The target is a plasmid stabilization system protein from Methanosaeta sp. PtaU1.Bin112, possibly one domain of it, and the binder is a 94-residue minibinder.

Target sequence: MTPYRPALSKKLKAKMEKIYRKDRQLYDALMKKISEILNDPHHYKPLKHDLKGFYRVHIEKSFVMIFSVEENSNIVKFIDLDHHDEIYRRK

Starting binder: MEKIIIYDALDEEAKKKAEEYKKKGVKAIPEKDLEKYSLEELREMYENLKKIVEKIEKSKGKNEEFEEDEDFLFMNGFYLPIILFLIKNKEVQQ

Backbone model:
Amino acid sequence: MTPYRPALSKKLKAKMEKIYRKDRQLYDALMKKISEILNDPHHYKPLKHDLKGFYRVHIEKSFVMIFSVEENSNIVKFIDLDHHDEIYRRK
Amino acid sequence: MEKIIIYDALDEEAKKKAEEYKKKGVKAIPEKDLEKYSLEELREMYENLKKIVEKIEKSKGKNEEFEEDEDFLFMNGFYLPIILFLIKNKEVQQ
Repeated sequence: MTPYRPALSKKLKAKMEKIYRKDRQLYDALMKKISEILNDPHHYKPLKHDLKGFYRVHIEKSFVMIFSVEENSNIVKFIDLDHHDEIYRRK
Repeated sequence: MEKIIIYDALDEEAKKKAEEYKKKGVKAIPEKDLEKYSLEELREMYENLKKIVEKIEKSKGKNEEFEEDEDFLFMNGFYLPIILFLIKNKEVQQ
């Protein structure tokens, strides 16, 4: 297996700073999931049509994290985190 | 043991915080430079930072100057899993 290097967006880093200060349990769950993704990003199914090239994972019960995989450089880009209701836009 | 802070050299605000810590005698390491360290150096760095982060976490109820401690805690605590990943990568590459 080829190891992957993480790259976190500025937006995600800012959200994670707030989470670290307010909800350490959620922060720990996020970091655990990031580590799991880096070990095997192809375990996850990419989104199709609407968001081709992006992946989506659930964190705890309430949050969704979005990432993409750059195979040429073995980088996983962690792009955003949002609450389930907000990221899945009902309309 | 030497205090360190890891920071994102592409973030202007993080660079300013790193310079202020450097004036306080803290070794400031850009995130991109972490891969230059040997496996042994990364292991020592990981254990040292883990102990510091855990110690700060236990003392948060002491009502000290939390703002500086919180920045130090976040910047170093955020990078702990990344350092662990670099350690794992170097072990596989041996």

The site takes in the target's N-terminal loop and strand, including P3 to L8, and helical residues from K13 to N39. Nothing here comes from an assay: structures and effects on binding are all computed. Each candidate is compared with the parent sequence, the best design up to that point. Changes are always in the binder.

## Candidate 1: positions 8 and 74

Is D to K at loop position 8, with F to W at position 74 in helix 4, a gain, a loss or neutral? The starting binder has no reliable placement on the target, so none of its residues has known contacts.

It is a predicted loss. The candidate has no trustworthy pose either, leaving the cause unclear.

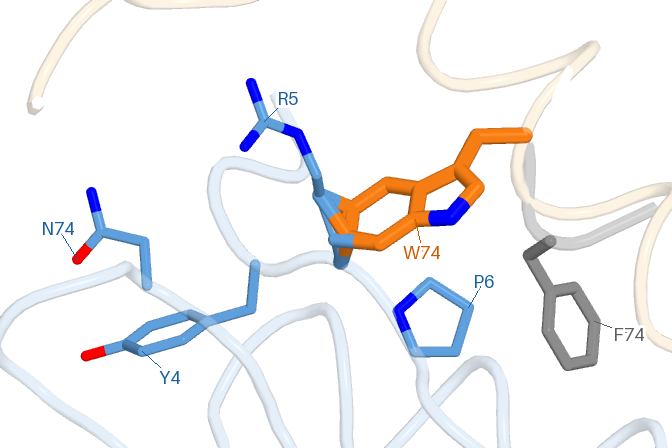
F to W at position 74 near target Y4, R5, P6 and N74, with the old side chain gray, the new one orange and target residues blue. Each close-up shows one of several predicted models, with close polar atoms joined by dashes; the text counts only contacts that most of the models share.

## Candidate 2: positions 10 and 85

What follows from L to V at loop position 10 and F to V at position 85 in helix 4?

Probably no change in predicted engagement. V10 makes no lasting contact, while V85 rests against target S35 and L38, apparently to little benefit. Neither change is kept.

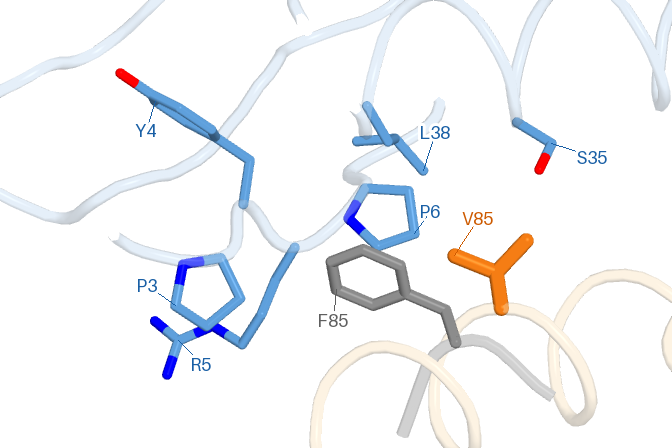
F to V at position 85, with target P3 to P6, S35 and L38.

## Candidate 3: positions 70 and 93

How would E to M at position 70 and Q to A at position 93, both in helix 4, affect engagement?

They weaken it in the model. Both remove polar groups, but the placement stays uncertain and offers no explanation.

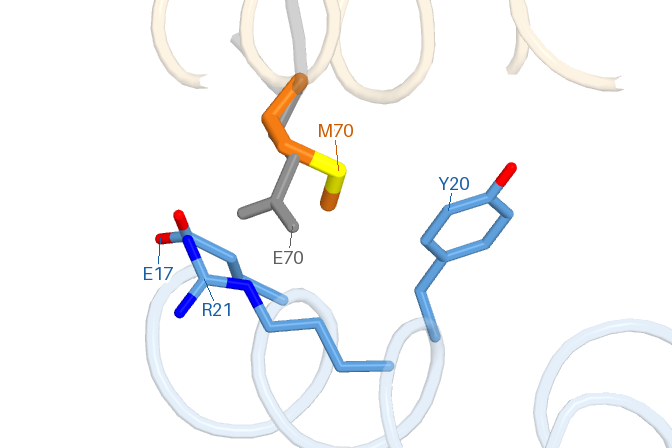
E to M at position 70, with target E17, Y20 and R21.

## Candidate 4: positions 44 and 74

Does affinity survive E to K at position 44 in helix 3, with F to S at position 74?

Yes, predicted affinity is about the same. K44 finds no steady partner. S74 lies against target R21 and hydrogen-bonds to it through a modest polar contact, and the parent sequence stands.

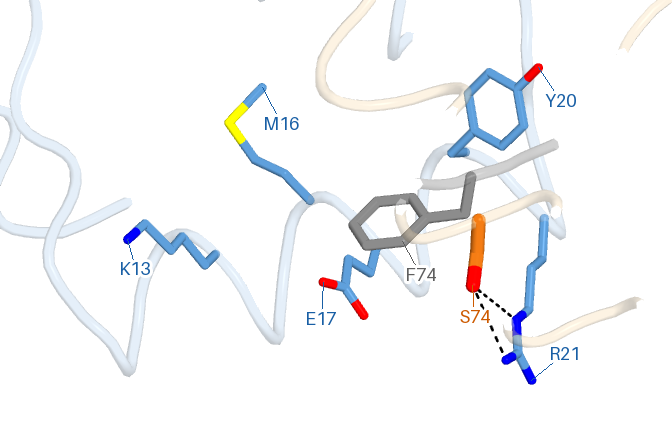
F to S at position 74, with target K13, M16, E17, Y20 and R21.

## Candidate 5: positions 57 and 74

Is E to D at position 57 in helix 3, with F to L at position 74, a gain, a loss or neutral?

It is predicted to be roughly neutral. D57 forms a salt bridge with target R24, and L74 sits against target E17, Y20 and Y27. These chemically sensible contacts bring no clear advantage, and neither change is kept.

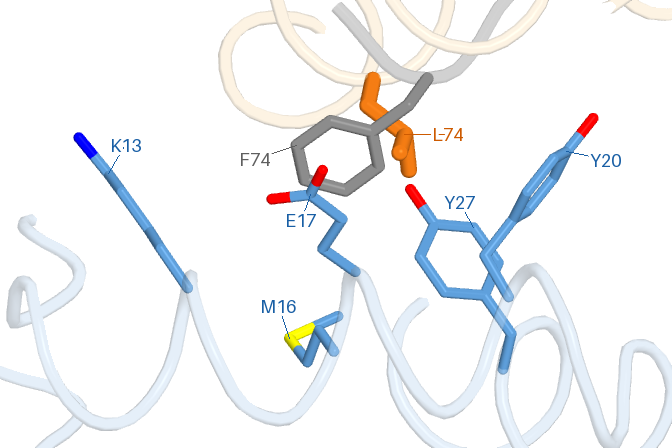
F to L at position 74, with target K13, M16, E17, Y20 and Y27.

## Candidate 6: positions 10, 13 and 82

What should we expect from L to E at position 10, E to D at position 13 in helix 1, and I to D at position 82 in helix 4?

Probably weaker engagement, by the prediction. No reliable pose emerges. Replacing hydrophobic residues with acids may disturb packing, but no single change can be blamed.

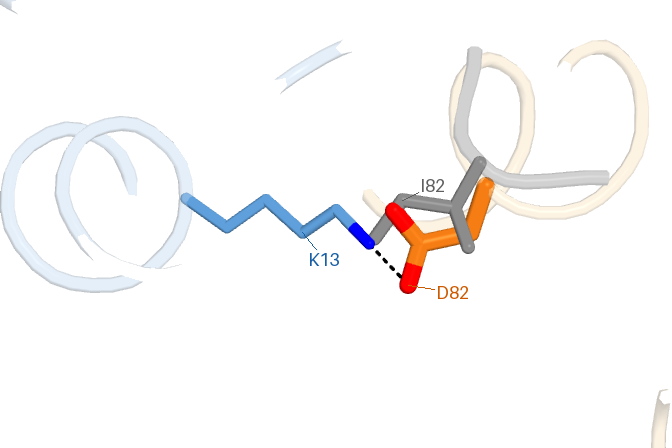
I to D at position 82, with target K13.

## Candidate 7: positions 73, 74 and 88

How would L to F at position 73, F to W at position 74 and K to L at position 88, all in helix 4, alter engagement?

They weaken modelled engagement, again without a dependable pose. Both candidates carrying W74 fare worse, so its bulk may be unwelcome, though it never appears alone.

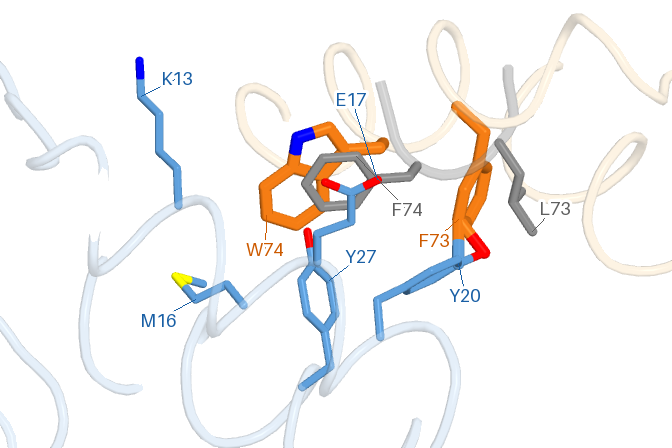
F to W at position 74 and L to F at position 73, with target K13, M16, E17, Y20 and Y27.

## Candidate 8: positions 8, 70 and 77

Is affinity intact after D to Q at position 8, E to K at position 70 and G to H at position 77 in helix 4?

Predicted affinity actually increases, and this becomes the parent sequence. Q8 touches target L8 and hydrogen-bonds to its backbone. H77 lies against target Y20 and Y27 and hydrogen-bonds to R24 and Y27, plausibly supplying a polar ring where glycine offers no side chain. K70 sits near the like-charged target R21. The credit cannot be divided.

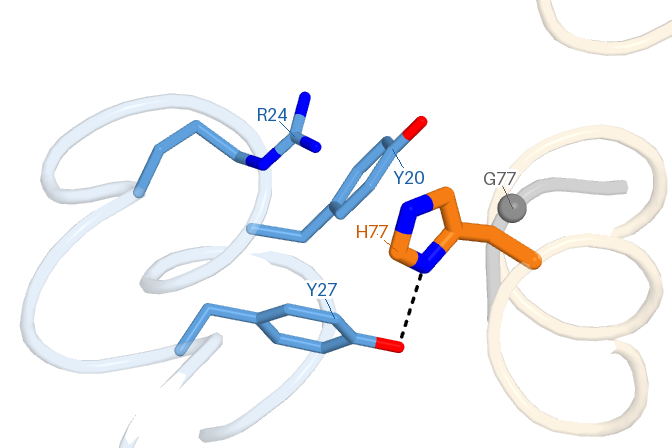
G to H at position 77, with target Y20, R24 and Y27.

## Candidate 9: positions 74 and 81

Is F to M at position 74, with P to V at position 81 in helix 4, a gain, a loss or neutral? F74 touches target L8, M16, E17, Y20 and Y27, and P81 touches target M31.

It is a predicted gain, and both changes carry forward. M74 keeps those neighbors except L8 and adds a backbone hydrogen bond to Y27, while V81 still meets M31. Binder D71, M75 and F85 gain packing against target E17, L8 and L38, respectively. Flexible methionine may fit better, and removing proline may regularize the helix.

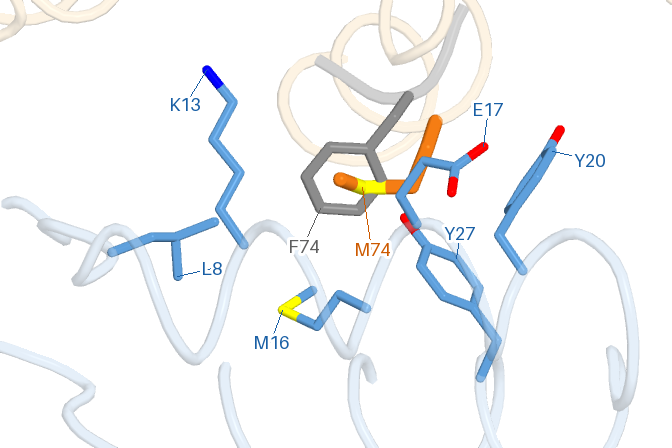
F to M at position 74, with target L8, K13, M16, E17, Y20 and Y27.

## Candidate 10: positions 31 and 73

What follows from E to D at position 31 in helix 2 and L to F at position 73? E31 forms a salt bridge with target R5, and L73 rests on target Y20.

Weaker engagement is expected. D31, perhaps too short to reach R5, only grazes target P6, and F73 has no stable contact. Binder M74 and F78 also lose their backbone hydrogen bonds to target Y27.

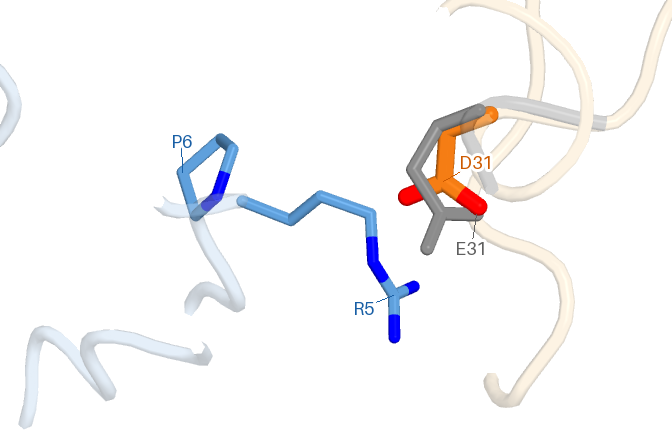
E to D at position 31, with target R5 and P6.

## Candidate 11: positions 20, 71 and 75

How would E to K at position 20 in helix 1, with D to G at position 71 and M to L at position 75 in helix 4, affect engagement? E20 has no steady partner, D71 pairs with target K13 and touches E17, and M75 meets target L8 and K13.

They greatly weaken predicted engagement. K20 stays unengaged, G71 only brushes E17, and L75 keeps K13 alone. Binder F85 leaves target L38. The lost salt bridge, helix-loosening glycine and leucine's shorter reach could all contribute.

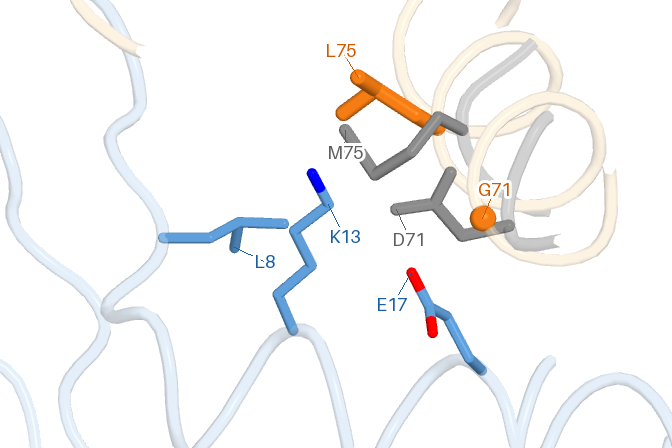
M to L at position 75 and D to G at position 71, with target L8, K13 and E17.

## Candidate 12: positions 8, 70 and 75

Does affinity withstand Q to D at position 8, K to E at position 70 and M to L at position 75? Q8 hydrogen-bonds to the backbone of target L8, K70 grazes target E17, and M75 meets target L8 and K13.

No, predicted affinity drops sharply, and the pose becomes unreliable. L75 is shared with the previous candidate, but restoring the starting acids could matter as much.

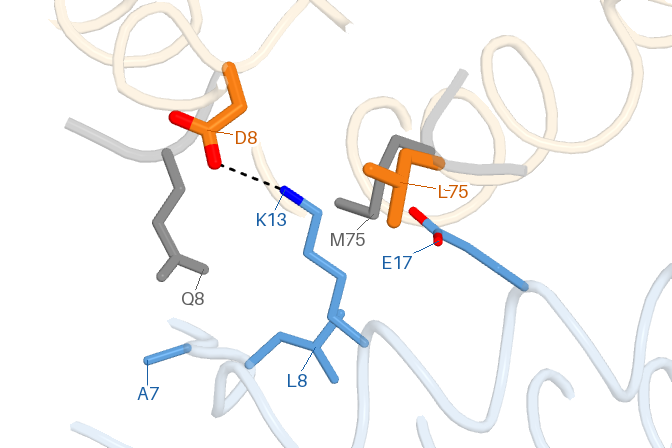
M to L at position 75 and Q to D at position 8, with target A7, L8, K13 and E17.

## Candidate 13: positions 32, 78 and 82

Is K to M at position 32 in helix 2, with F to L at position 78 and I to S at position 82 in helix 4, a gain, a loss or neutral? K32 skims target R5, and I82 rests on target P6. F78 contacts target P6, L8, M16 and M31, with a backbone hydrogen bond to Y27.

It is a large predicted loss. M32 still skims R5, L78 trades M16 and the hydrogen bond for target I34, and S82 only brushes target P3, Y4 and P6. The binder shifts, losing hydrogen bonds from Q8 to target L8 and from E57 to target Y20. Smaller side chains probably underfill this hydrophobic patch.

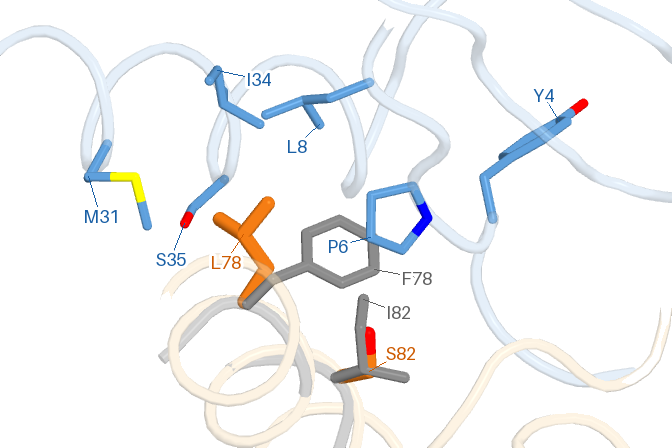
F to L at position 78 and I to S at position 82, with target Y4, P6, L8, M31, I34 and S35.

## Candidate 14: positions 78 and 85

What should we expect from F to Y at position 78 and F to M at position 85? F78 occupies the patch just described, and F85 touches target P3, L38 and N39.

Much weaker engagement is predicted, with no dependable pose. Tyrosine's hydroxyl may be hard to bury there, though losing the ring at position 85 could also count.

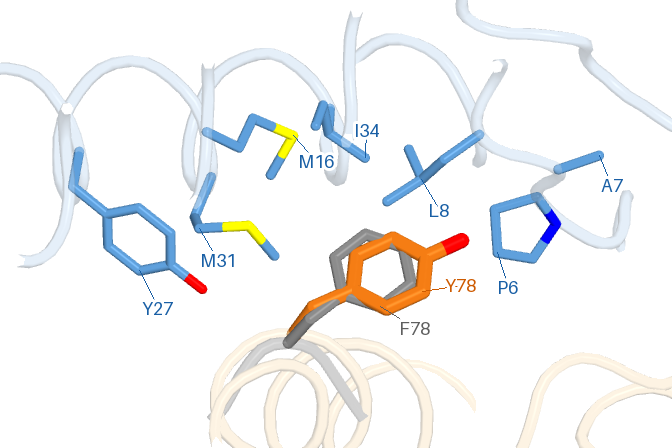
F to Y at position 78, with target P6, A7, L8, M16, Y27, M31 and I34.

## Candidate 15: positions 13 and 89

How would E to D at position 13 and N to V at position 89 in helix 4 change engagement? E13 has no lasting contact, and N89 grazes target P3 and N39.

They strengthen modelled engagement, giving a new parent sequence. D13 stays unengaged, while V89 settles against P3, a nonpolar match that may explain the gain. The pose also shifts: binder K70 now lies against target Y20 and R21, while Q8 loses its hydrogen bond to target L8, D71 its salt bridge with target K13, and H77 its packing against Y20.

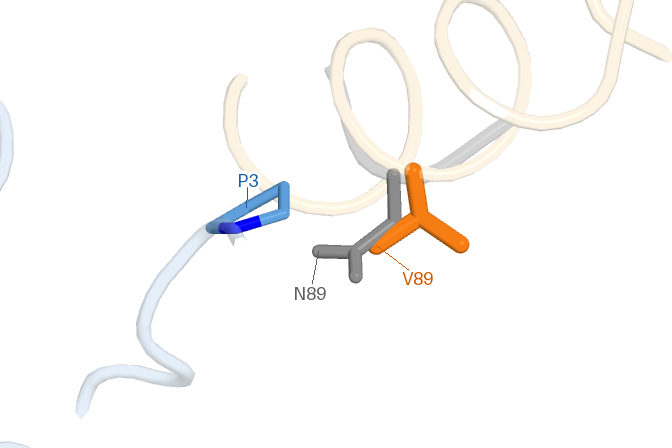
N to V at position 89, with target P3.

## Candidate 16: positions 70 and 86

Is affinity intact after K to E at position 70 and L to F at position 86 in helix 4? K70 lies against target Y20 and R21, and L86 has no steady partner.

No, predicted affinity falls steeply. F86 reaches target P3, and E70 forms a salt bridge with R21 but crowds the like-charged target E17. As the binder moves, H77 regains contacts, but D71 loses its salt bridge with R21, M74 its hydrogen bond to target Y27, and F78 its contact with target A7. Repulsion and competition for R21 may outweigh the additions.

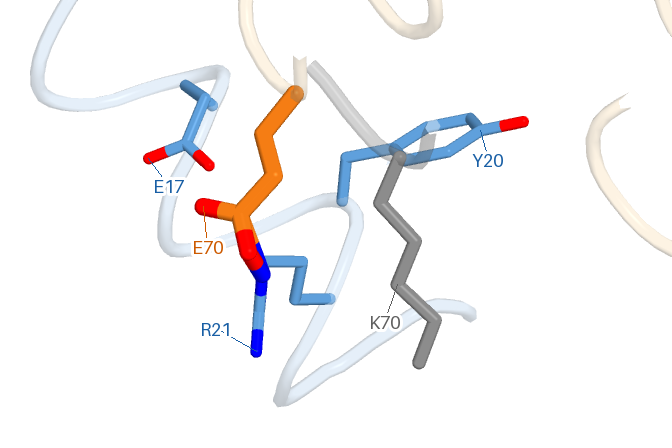
K to E at position 70, with target E17, Y20 and R21.

## What the target wants

The best design is candidate 15, predicted to bind far better than the start and with a confident interface. It carries Q8, D13, K70, M74, H77, V81 and V89.

Final sequence: MEKIIIYQALDEDAKKKAEEYKKKGVKAIPEKDLEKYSLEELREMYENLKKIVEKIEKSKGKNEEFEEDKDFLMMNHFYLVIILFLIKVKEVQQ

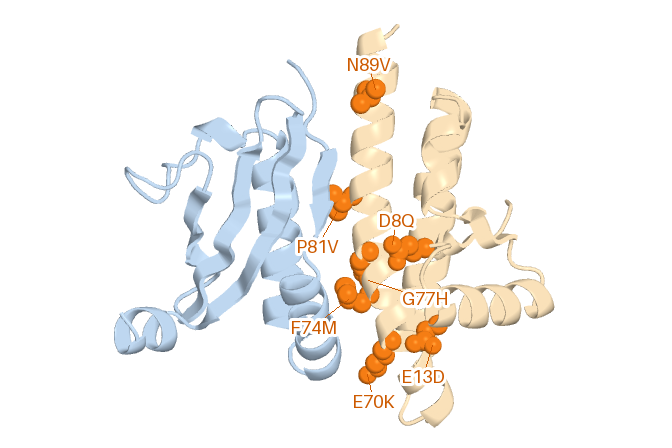
The final complex, with the target pale blue, the binder pale orange and side chains that differ from the start as orange spheres.

The predictions favor a largely hydrophobic face on helix 4. Binder M74 lies against target M16, E17, Y20 and Y27, flanked by L73 on Y20, M75 on K13 and H77 on Y27. Binder F78 covers target P6 to L8, V81 meets P6, and F85 spans P3 to P6. Binder K88, V89 and V92 gather around target P3, with K88 also hydrogen-bonding to N39.

Around this face, the models favor acids paired with target arginines: binder E35 with R5, E57 with R24, and E67 and D71 with R21. Position 70 fares better with lysine than glutamate, despite the nearby R21.

The predictions disfavor glycine at 71, larger rings at 73 and 74, leucine at 75, leucine or tyrosine at 78, and small polar residues at 82. Each was tried alongside other changes, so these warnings are inferences.